# Editing a nanobody against a tetratricopeptide repeat protein

The target is a tetratricopeptide repeat protein from Polyangium, or possibly one domain of it. The binder is a nanobody, numbered sequentially along its chain rather than by an antibody scheme.

Target sequence: MRANLGVREERTVHRPEGELDPIEGLIYRARKLRRRGDTRGAIVLLRQACSQDEWRARTFTLLGALLSEVGRHDEAAVALAHARWLRQRAGEGPRAEVTARLLEAELRSC

Starting nanobody: QVQLVESGGGLVQAEGSLRLSCLVSGDSFNSPIHGWYRQAPGKQREFVARIFFPGFTDYADSVRGRFTISKDNSKKTLYLQMGSLQPEDTAVYYCRLSSRSGYWGQGTQVTVSS

The predicted pose of the binder on its target:
């Protein structure tokens, strides 16, 4: 039986895991706003998430997808181009190629 | 060692224009991400504009169409051209070079009077 070294940890009120990581918390809240139809509010939160770590390709991919959903294709392309570049630098070739295809689709829609 | 020196702030009337400059010393001007942020009194620092390698630009919705970010690699200077200024644009403006650790300037005050 494995002892839990965190047995002395304060009990925490249950909360979504995204609230323990500020960026994931912003993503979680953005998804809630999107489901409620407040896409502009969701874009604001995703831009905040991007600004907190400009080296995290996931936030730029999510921002790009949401911008594409609302027809802001030139802005979506900017977000996706940065996400692709980040993934190439991180050695994530397959993900960079998927991101490149998304970027190409946005450029055709401009 | 990196230093960022903002300049060009000041007092301007509404509908006026200003151009902010950020001179970068050291080798970090090759950073792939350059940006401007601002902080109004009592508010959190917010994103204004950024430029990504090799030249893509993005803007906060509140400034899109009014502000233009650019850079001059030969002068190691980042610019923010601000037009159609409104009192809501009053803030301290910071330039940033986004490496893994990030570098911030000390800020330049922009005050827009009504």
């Amino acid at each position: 039986m494995r002892a839990n070294l965190g047995v002395r940890e304060e009990r925490t009120v249950h909360r979504p895991e995204g609230e323990l990581d500020p960026i994931e918390g912003l993503i979680y809240r953005a998804r809630k706003l999107r489901r409620r139809g407040d896409t502009r509010g969701a874009i604001v939160l995703l831009r905040q998430a991007c600004s907190q770590d400009e080296w995290r390709a996931r936030t730029f991919t999510l921002l790009g997808a949401l911008l594409s959903e609302v027809g802001r294709h030139d802005e979506a392309a900017v977000a996706l181009a940065h996400a692709r570049w980040l993934r190439q630098r991180a050695g994530e070739g397959p993900r960079a190629e998927v991101t490149a295809r998304l970027l190409e689709a946005e450029l055709r829609s401009c | 060692q990196v230093q960022l020196v903002e300049s060009g702030g000041g007092l301007v009337q509404a509908e006026g224009s200003l151009r902010l400059s950020c001179l970068v010393s050291g080798d970090s001007f090759n950073s792939p991400i350059h940006g401007w942020y601002r902080q109004a009194p009592g508010k959190q620092r917010e994103f204004v504009a950024r430029i990504f390698f090799p030249g893509f630009t993005d803007y906060a919705d509140s400034v899109r169409g009014r502000f233009t970010i650019s850079k001059d690699n030969s002068k190691k200077t980042l610019y923010l051209q601000m037009g159609s200024l409104q009192p809501e644009d009053t803030a301290v403006y910071y330039c940033r070079l986004s490496s893994r650790s990030g570098y911030w300037g000390q800020g330049t005050q922009v005050t827009v009077s009504s």

The site is mostly helical. Target F60, V78, A81, H82 and W85 offer rings and nonpolar surface, a target loop presents E54 and W55, and target R47, R72 and E75 add charge. All structures and binding effects here are computed and would need testing by experiment.

Each trial edits the baseline, the best design so far. Residues belong to the binder unless labelled as the target's.

## Trial 1: Y59H + S99T

Y59 in CDR2 grazes target R47, while the backbone of S99 in CDR3 hydrogen bonds to target W55. Predicted affinity is essentially unchanged, and the baseline stays. H59 remains marginal and T99 only brushes target W55, suggesting that the hydrogen bond is dispensable.

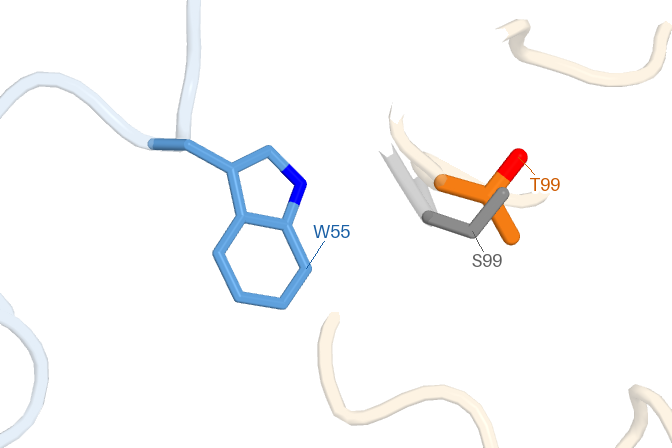
S99T beside target W55, with the old side chain gray, the new one orange and target residues blue. In every panel, a dashed line is a polar contact in that particular model; the text goes by what most predictions agree on, which may be fewer bonds.

## Trial 2: P32A + F56L

P32 in CDR1 rests against target W55 and W85, and F56 in CDR2 against target V78 and A81. The pair is predicted to impair binding severely and is discarded. No reliable pose emerges. Both edits remove nonpolar surface, and alanine also frees the backbone, so either could be responsible.

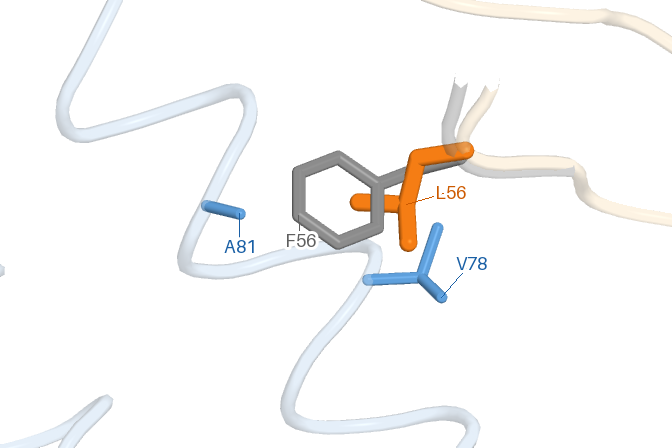
F56L near target V78 and A81, with the variant superimposed on the baseline pose.

## Trial 3: D58A + Y59W

D58 in CDR2 forms a salt bridge with target R47 but lies near the like charge of target E75. Y59 skims target R47. Predicted affinity is much lower, so neither edit is kept. The variant cannot be placed confidently. Losing the salt bridge may outweigh any relief from repulsion, or tryptophan may be too bulky.

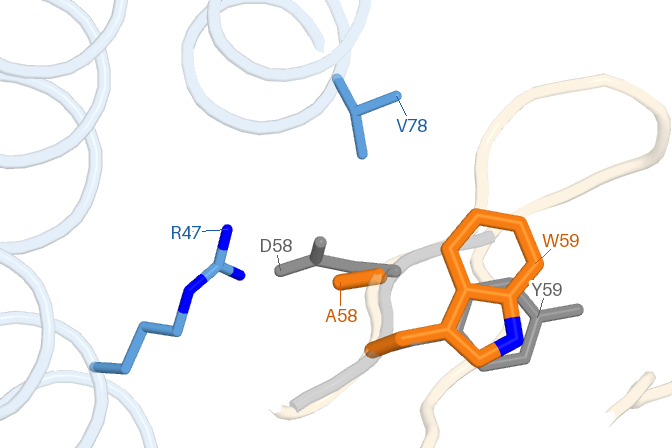
D58A + Y59W near target R47 and V78, superimposed on the baseline pose.

## Trial 4: F52L + Y59W

F52 in CDR2 nestles among target F60, V78 and H82, whereas Y59 is peripheral. These edits are expected to hurt badly, and the baseline stands. The model finds no dependable pose. Leucine may fill the aromatic patch poorly, but Y59W, shared with the previous trial, is also suspect.

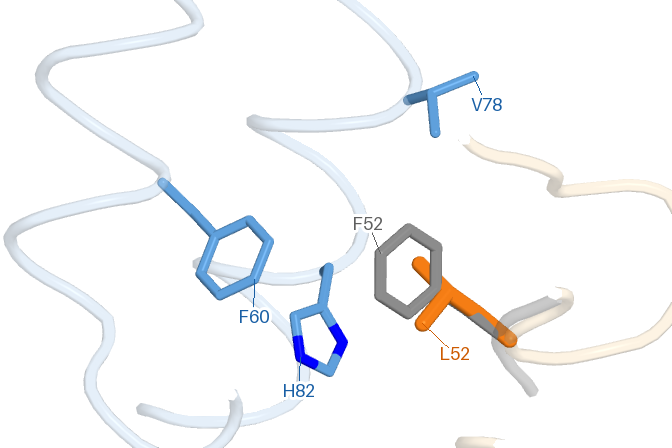
F52L among target F60, V78 and H82, superimposed on the baseline pose.

## Trial 5: I33L + Y59V

I33 in CDR1 lies against target E54 and H82, and Y59 sits at the edge by target R47. The variant is dropped, with far lower predicted affinity and no trustworthy pose. Leucine branches differently from isoleucine, which could spoil a close fit. Alternatively, position 59 may need a ring such as tyrosine or histidine.

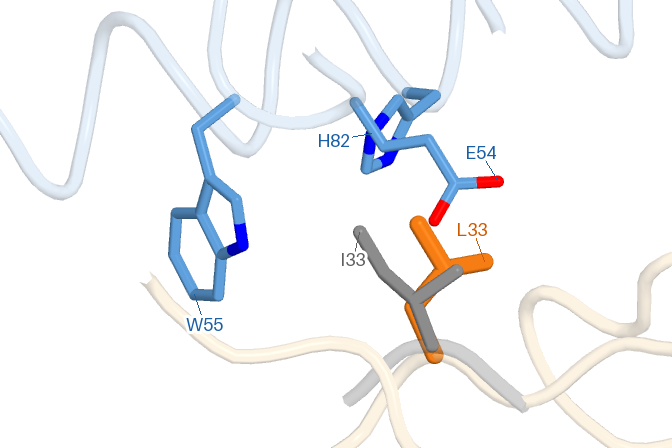
I33L near target E54, W55 and H82, superimposed on the baseline pose.

## Trial 6: P32F + R50N

P32 touches target W55 and W85. R50 in CDR2 hydrogen bonds to target S51 and lies along target E54, forming a salt bridge. Predicted affinity falls sharply, and both edits are set aside. The pose is uncertain. Short, neutral asparagine cannot replace the salt bridge, and phenylalanine might crowd the tryptophans.

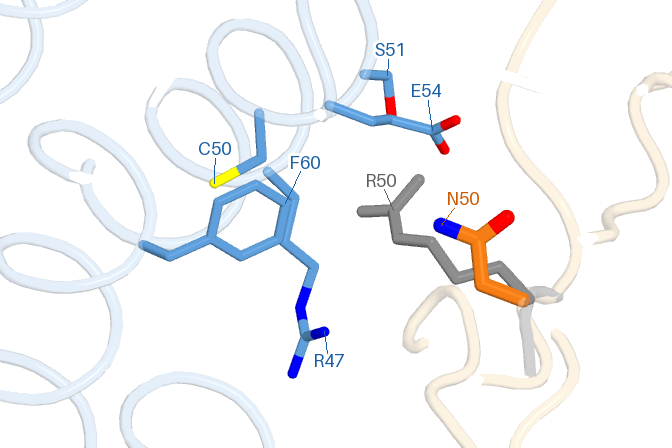
R50N near target R47, C50, S51, E54 and F60, superimposed on the baseline pose.

## Trial 7: P32A + I33V + R100K

P32 contacts target W55 and W85, I33 contacts target E54 and H82, and R100 in CDR3 brushes target W55. Together the edits are predicted to impair binding greatly, so the baseline holds. No convincing pose is found. Trimming adjacent CDR1 residues plausibly costs more than exchanging a peripheral positive charge.

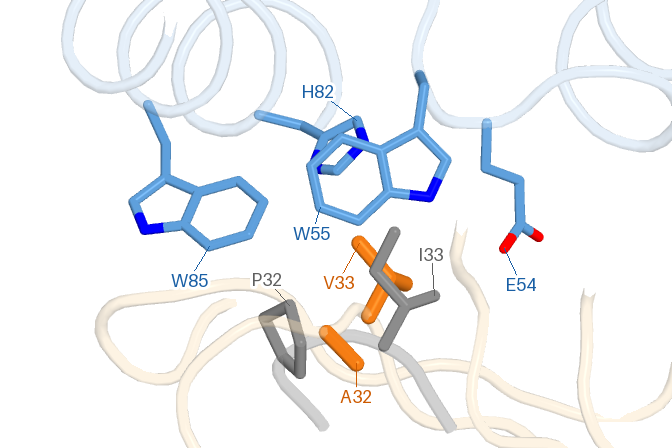
I33V + P32A with target E54, W55, H82 and W85.

## Trial 8: P54Y + F56L

In CDR2, P54 has no steady target contact, while F56 covers target V78 and A81. Predicted affinity is higher, and this variant becomes the baseline.

Y54 hydrogen bonds to target H82, including its backbone. L56 still meets target V78, although F52 loses contact with target F60. Tyrosine's reach and hydroxyl probably supply the gain, though the edits are not separated. Leucine's acceptance here casts suspicion on P32A in trial 2, unless Y54 compensates for it.

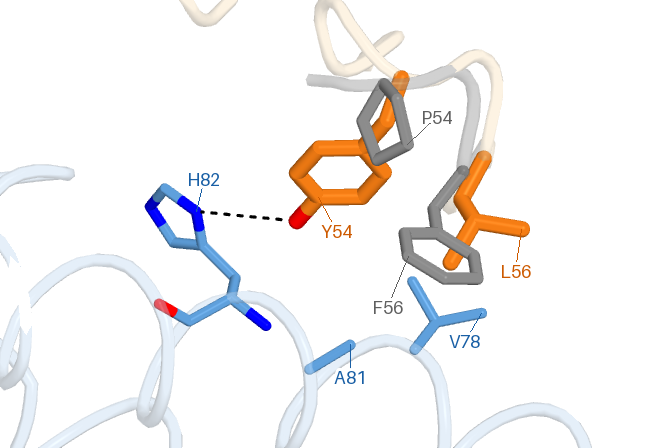
F56L + P54Y with target V78, A81 and H82.

## Trial 9: H34L + F53P

H34 in CDR1 makes no lasting target contact, and F53 in CDR2 leans on target W85. The pair is predicted to improve binding and is carried forward.

P53 retains the contact with target W85, and L34 stays off the target. I33 now reaches target W55, while P32 leaves both tryptophans. D58 meets target V78 and escapes the charge of target E75. Proline suits an aromatic face and may stiffen the loop, but leucine could also act indirectly.

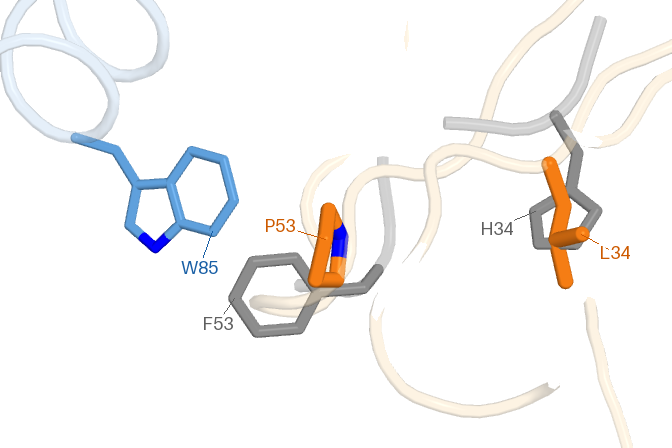
F53P + H34L with target W85.

## Trial 10: R96K + S98K

In CDR3, R96 lightly touches target S51 and E54, and S98 hydrogen bonds to target E54 and W55. Two lysines here are expected to hurt considerably, and neither is retained. The variant has no reliable pose. Although positive charge might seem suited to target E54, a long lysine probably cannot reproduce serine's close hydrogen bonds.

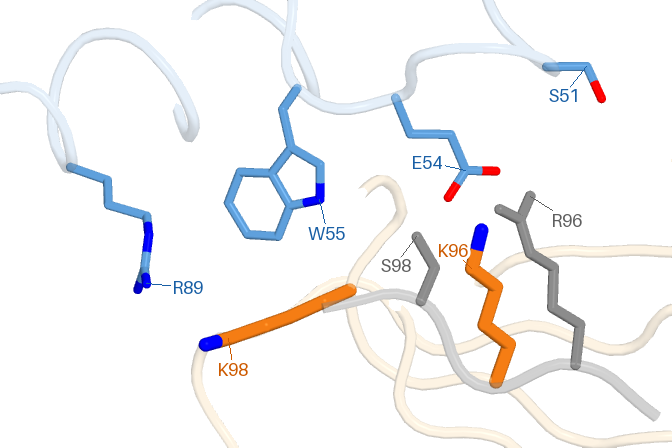
S98K + R96K with target S51, E54, W55 and R89.

## Trial 11: N30S + S31E + S99G

N30 in CDR1 has no steady target contact, while its neighbor S31 and CDR3's S99 graze target W55. The combination is expected to help, and all three edits enter the baseline.

E31 lies against target W85 and forms a salt bridge with target R89. S30 stays clear of the target, and G99 remains marginal. Glutamate's length and charge offer the most visible explanation, but its contribution is not isolated.

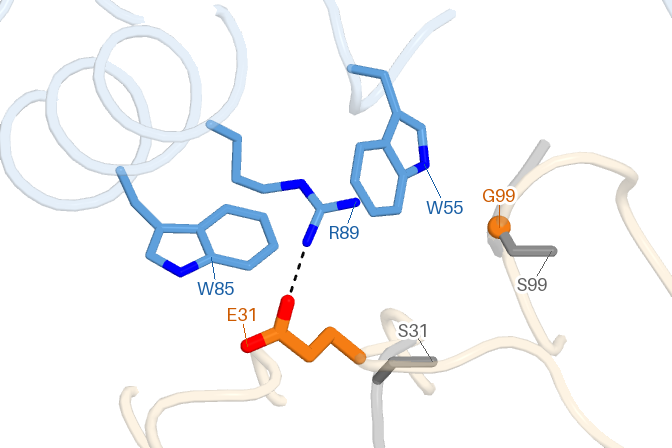
S31E + S99G with target W55, W85 and R89.

## Trial 12: F52R + G99K

F52 now rests on target H82, and G99 skims target W55. With predicted affinity far lower, the variant is abandoned. Its pose is unresolved. Arginine may be costly to bury where a neutral ring sat, and lysine is much larger than the residues tolerated at position 99.

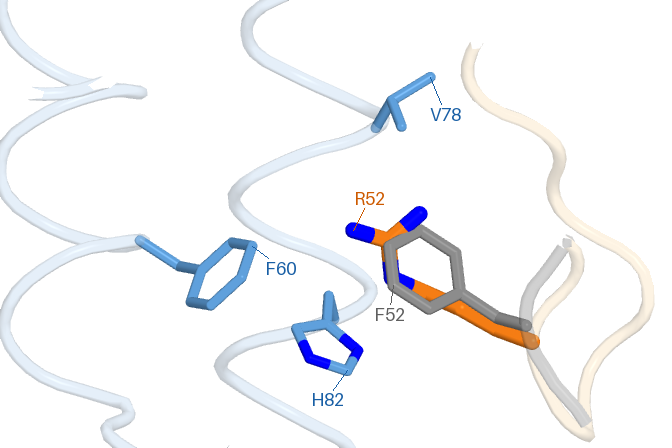
F52R with target F60, V78 and H82.

## Trial 13: I33Y + F52N + Y54V

I33 contacts target E54 and W55, and F52 contacts target H82. Y54 hydrogen bonds to that histidine and lies against both it and target W85. The edits are predicted to impair binding heavily and go no further. No confident placement results. Removing two rings probably strips packing from target H82, while Y33 may crowd its surroundings.

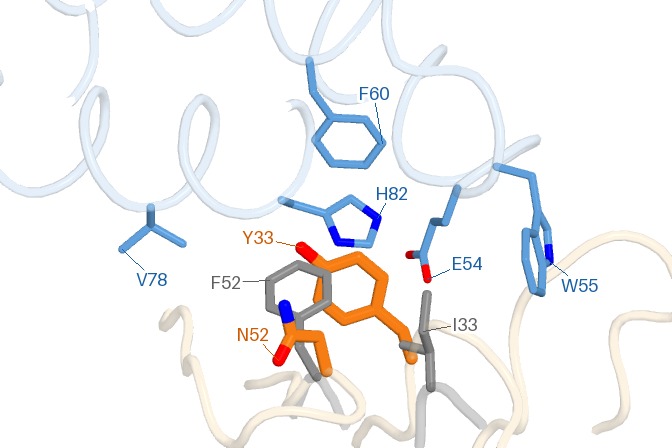
I33Y + F52N with target E54, W55, F60, V78 and H82.

## Trial 14: I33Y + L56K + D58N

I33 sits against target E54 and W55, and L56 brushes target V78 and A81. D58 pairs with target R47 and touches target V78. Predicted affinity is much lower, leaving the baseline in place. Again the pose is uncertain. Bulk at 33, charge beside a nonpolar patch and the loss of aspartate's charge are all plausible causes.

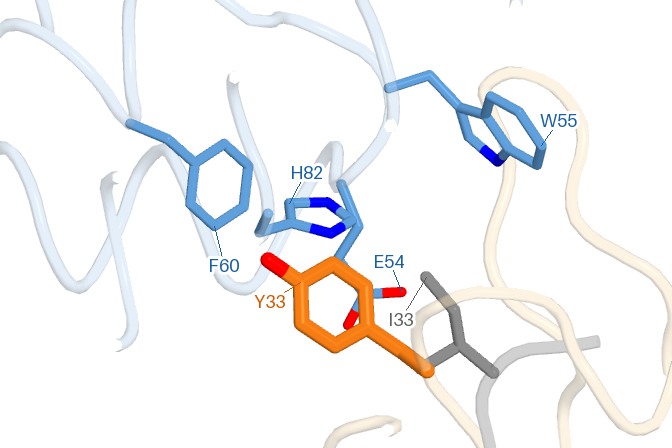
I33Y with target E54, W55, F60 and H82.

## Trial 15: E31F + L56A

E31 lies on target W85 and pairs with target R89, while L56 lightly contacts target V78 and A81. This change is expected to hurt substantially and is not adopted. The nanobody takes a different pose, with F31 grazing target V78 and A56 grazing target A81 and W85. Losing charge and nonpolar bulk together may destabilize the earlier arrangement.

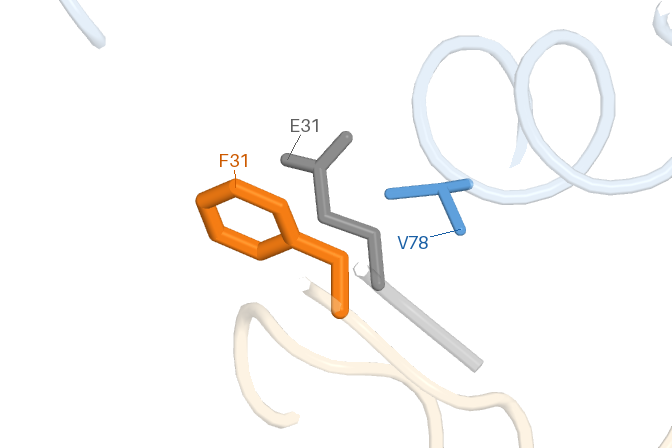
E31F with target V78, with the old binder superimposed on the new pose.

## Trial 16: G99S + R100K

G99 skims target W55, and R100 has no steady target contact. No appreciable effect on binding is predicted, so the baseline stays. S99 makes a backbone hydrogen bond to target W55, while K100 remains off the target. As in trial 1, that bond appears to matter little. Tolerance of R100K also points toward the CDR1 edits in trial 7.

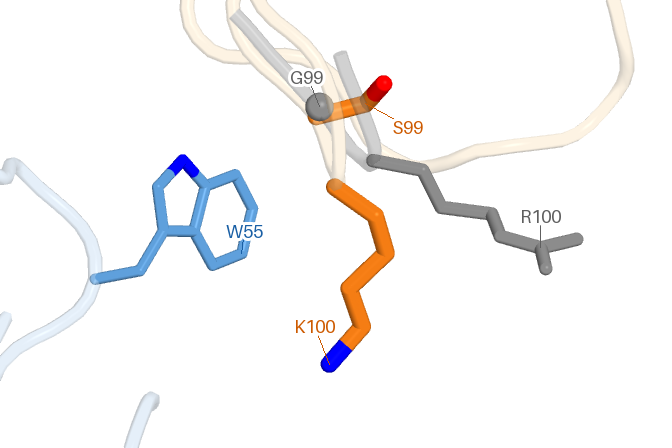
G99S + R100K with target W55.

## Trial 17: S28G + P32S

Neither S28 nor P32 in CDR1 now contacts the target steadily. Predicted affinity is about the same, and the edits are not carried forward.

G28 and S32 also stay clear. S98 gains a backbone hydrogen bond to target W55, but E31 loses target W85 and R89, and D58 loses target V78. Unless these shifts offset each other, E31's contacts matter less than trial 11 suggests. Proline may be replaceable now because it has left the interface.

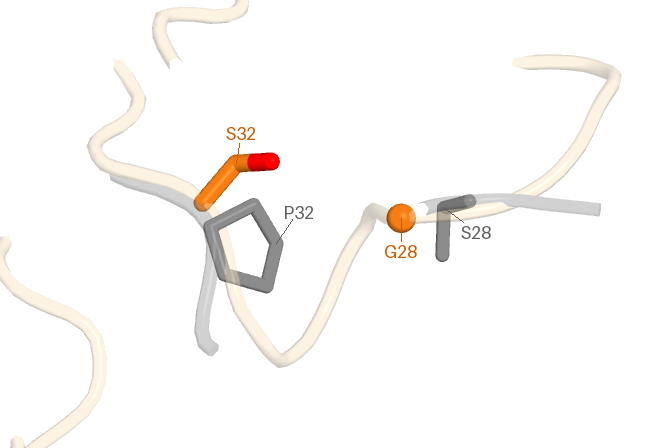
S28G + P32S, with no target residue close enough to be drawn.

## Trial 18: I33P + F52Y + S98G

I33 contacts target E54 and W55, F52 rests on target H82, and S98 hydrogen bonds to target E54 and W55. Predicted affinity drops steeply, and the baseline is retained.

The pose changes. P33 meets target W85, Y52 lies against target V78 and H82 and hydrogen bonds to the latter, and G98 loses steady contact. The new contacts apparently cannot replace the hold on the target loop.

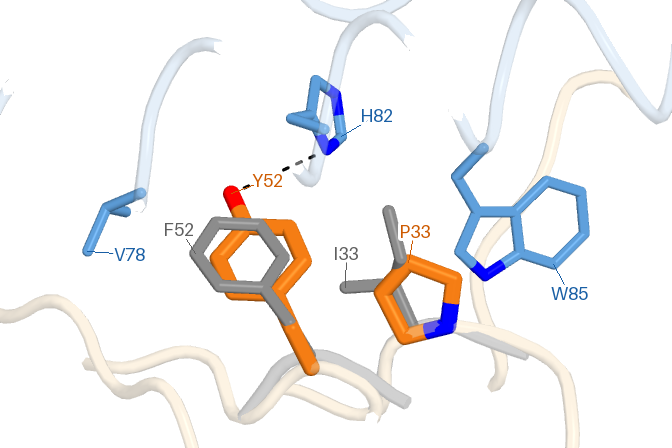
F52Y + I33P with target V78, H82 and W85, with the old binder superimposed on the new pose.

## What this target wants from a binder

The best design comes from trial 11 and carries N30S + S31E + H34L + F53P + P54Y + F56L + S99G. Its predicted affinity is much higher than that of the start, and its interface is modelled with confidence.

Final nanobody: QVQLVESGGGLVQAEGSLRLSCLVSGDSFSEPILGWYRQAPGKQREFVARIFPYGLTDYADSVRGRFTISKDNSKKTLYLQMGSLQPEDTAVYYCRLSGRSGYWGQGTQVTVSS

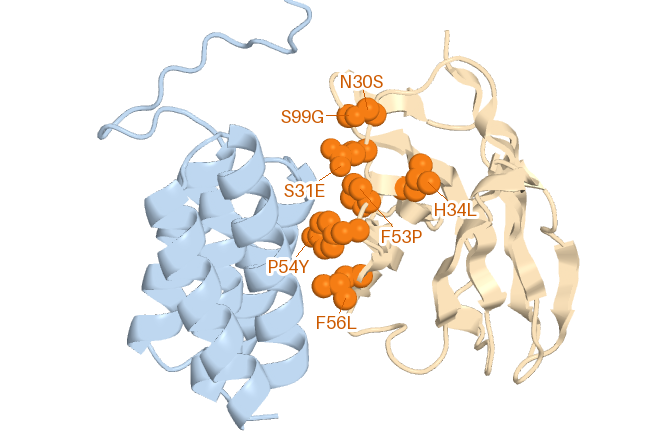
The final complex, with the target pale blue, the binder pale orange and side chains that differ from the start as orange spheres.

The predictions favor rings against target H82 and W85: phenylalanine at 52, proline at 53 and a hydrogen-bonding tyrosine at 54. At the target's E54 and W55 loop, they favor isoleucine at 33, a long positive side chain at 50 and a small hydroxyl-bearing one at 98. Framework Y37 adds a hydrogen bond to target E54.

Complementary charges surround this core. D58 pairs with target R47, D61 with target R47 and R72, and R64 with target E75, although positions 37, 61 and 64 are never varied. E31 pairs with target R89 but seems less essential. Position 56 accepts leucine beside target V78, and position 99 tolerates glycine, serine or threonine.

The predictions argue against reshaping I33 or F52, removing the charge at 50 or 58, or placing lysine at 56, 98 or 99. Because every trial combines edits, these preferences remain inferences about individual positions.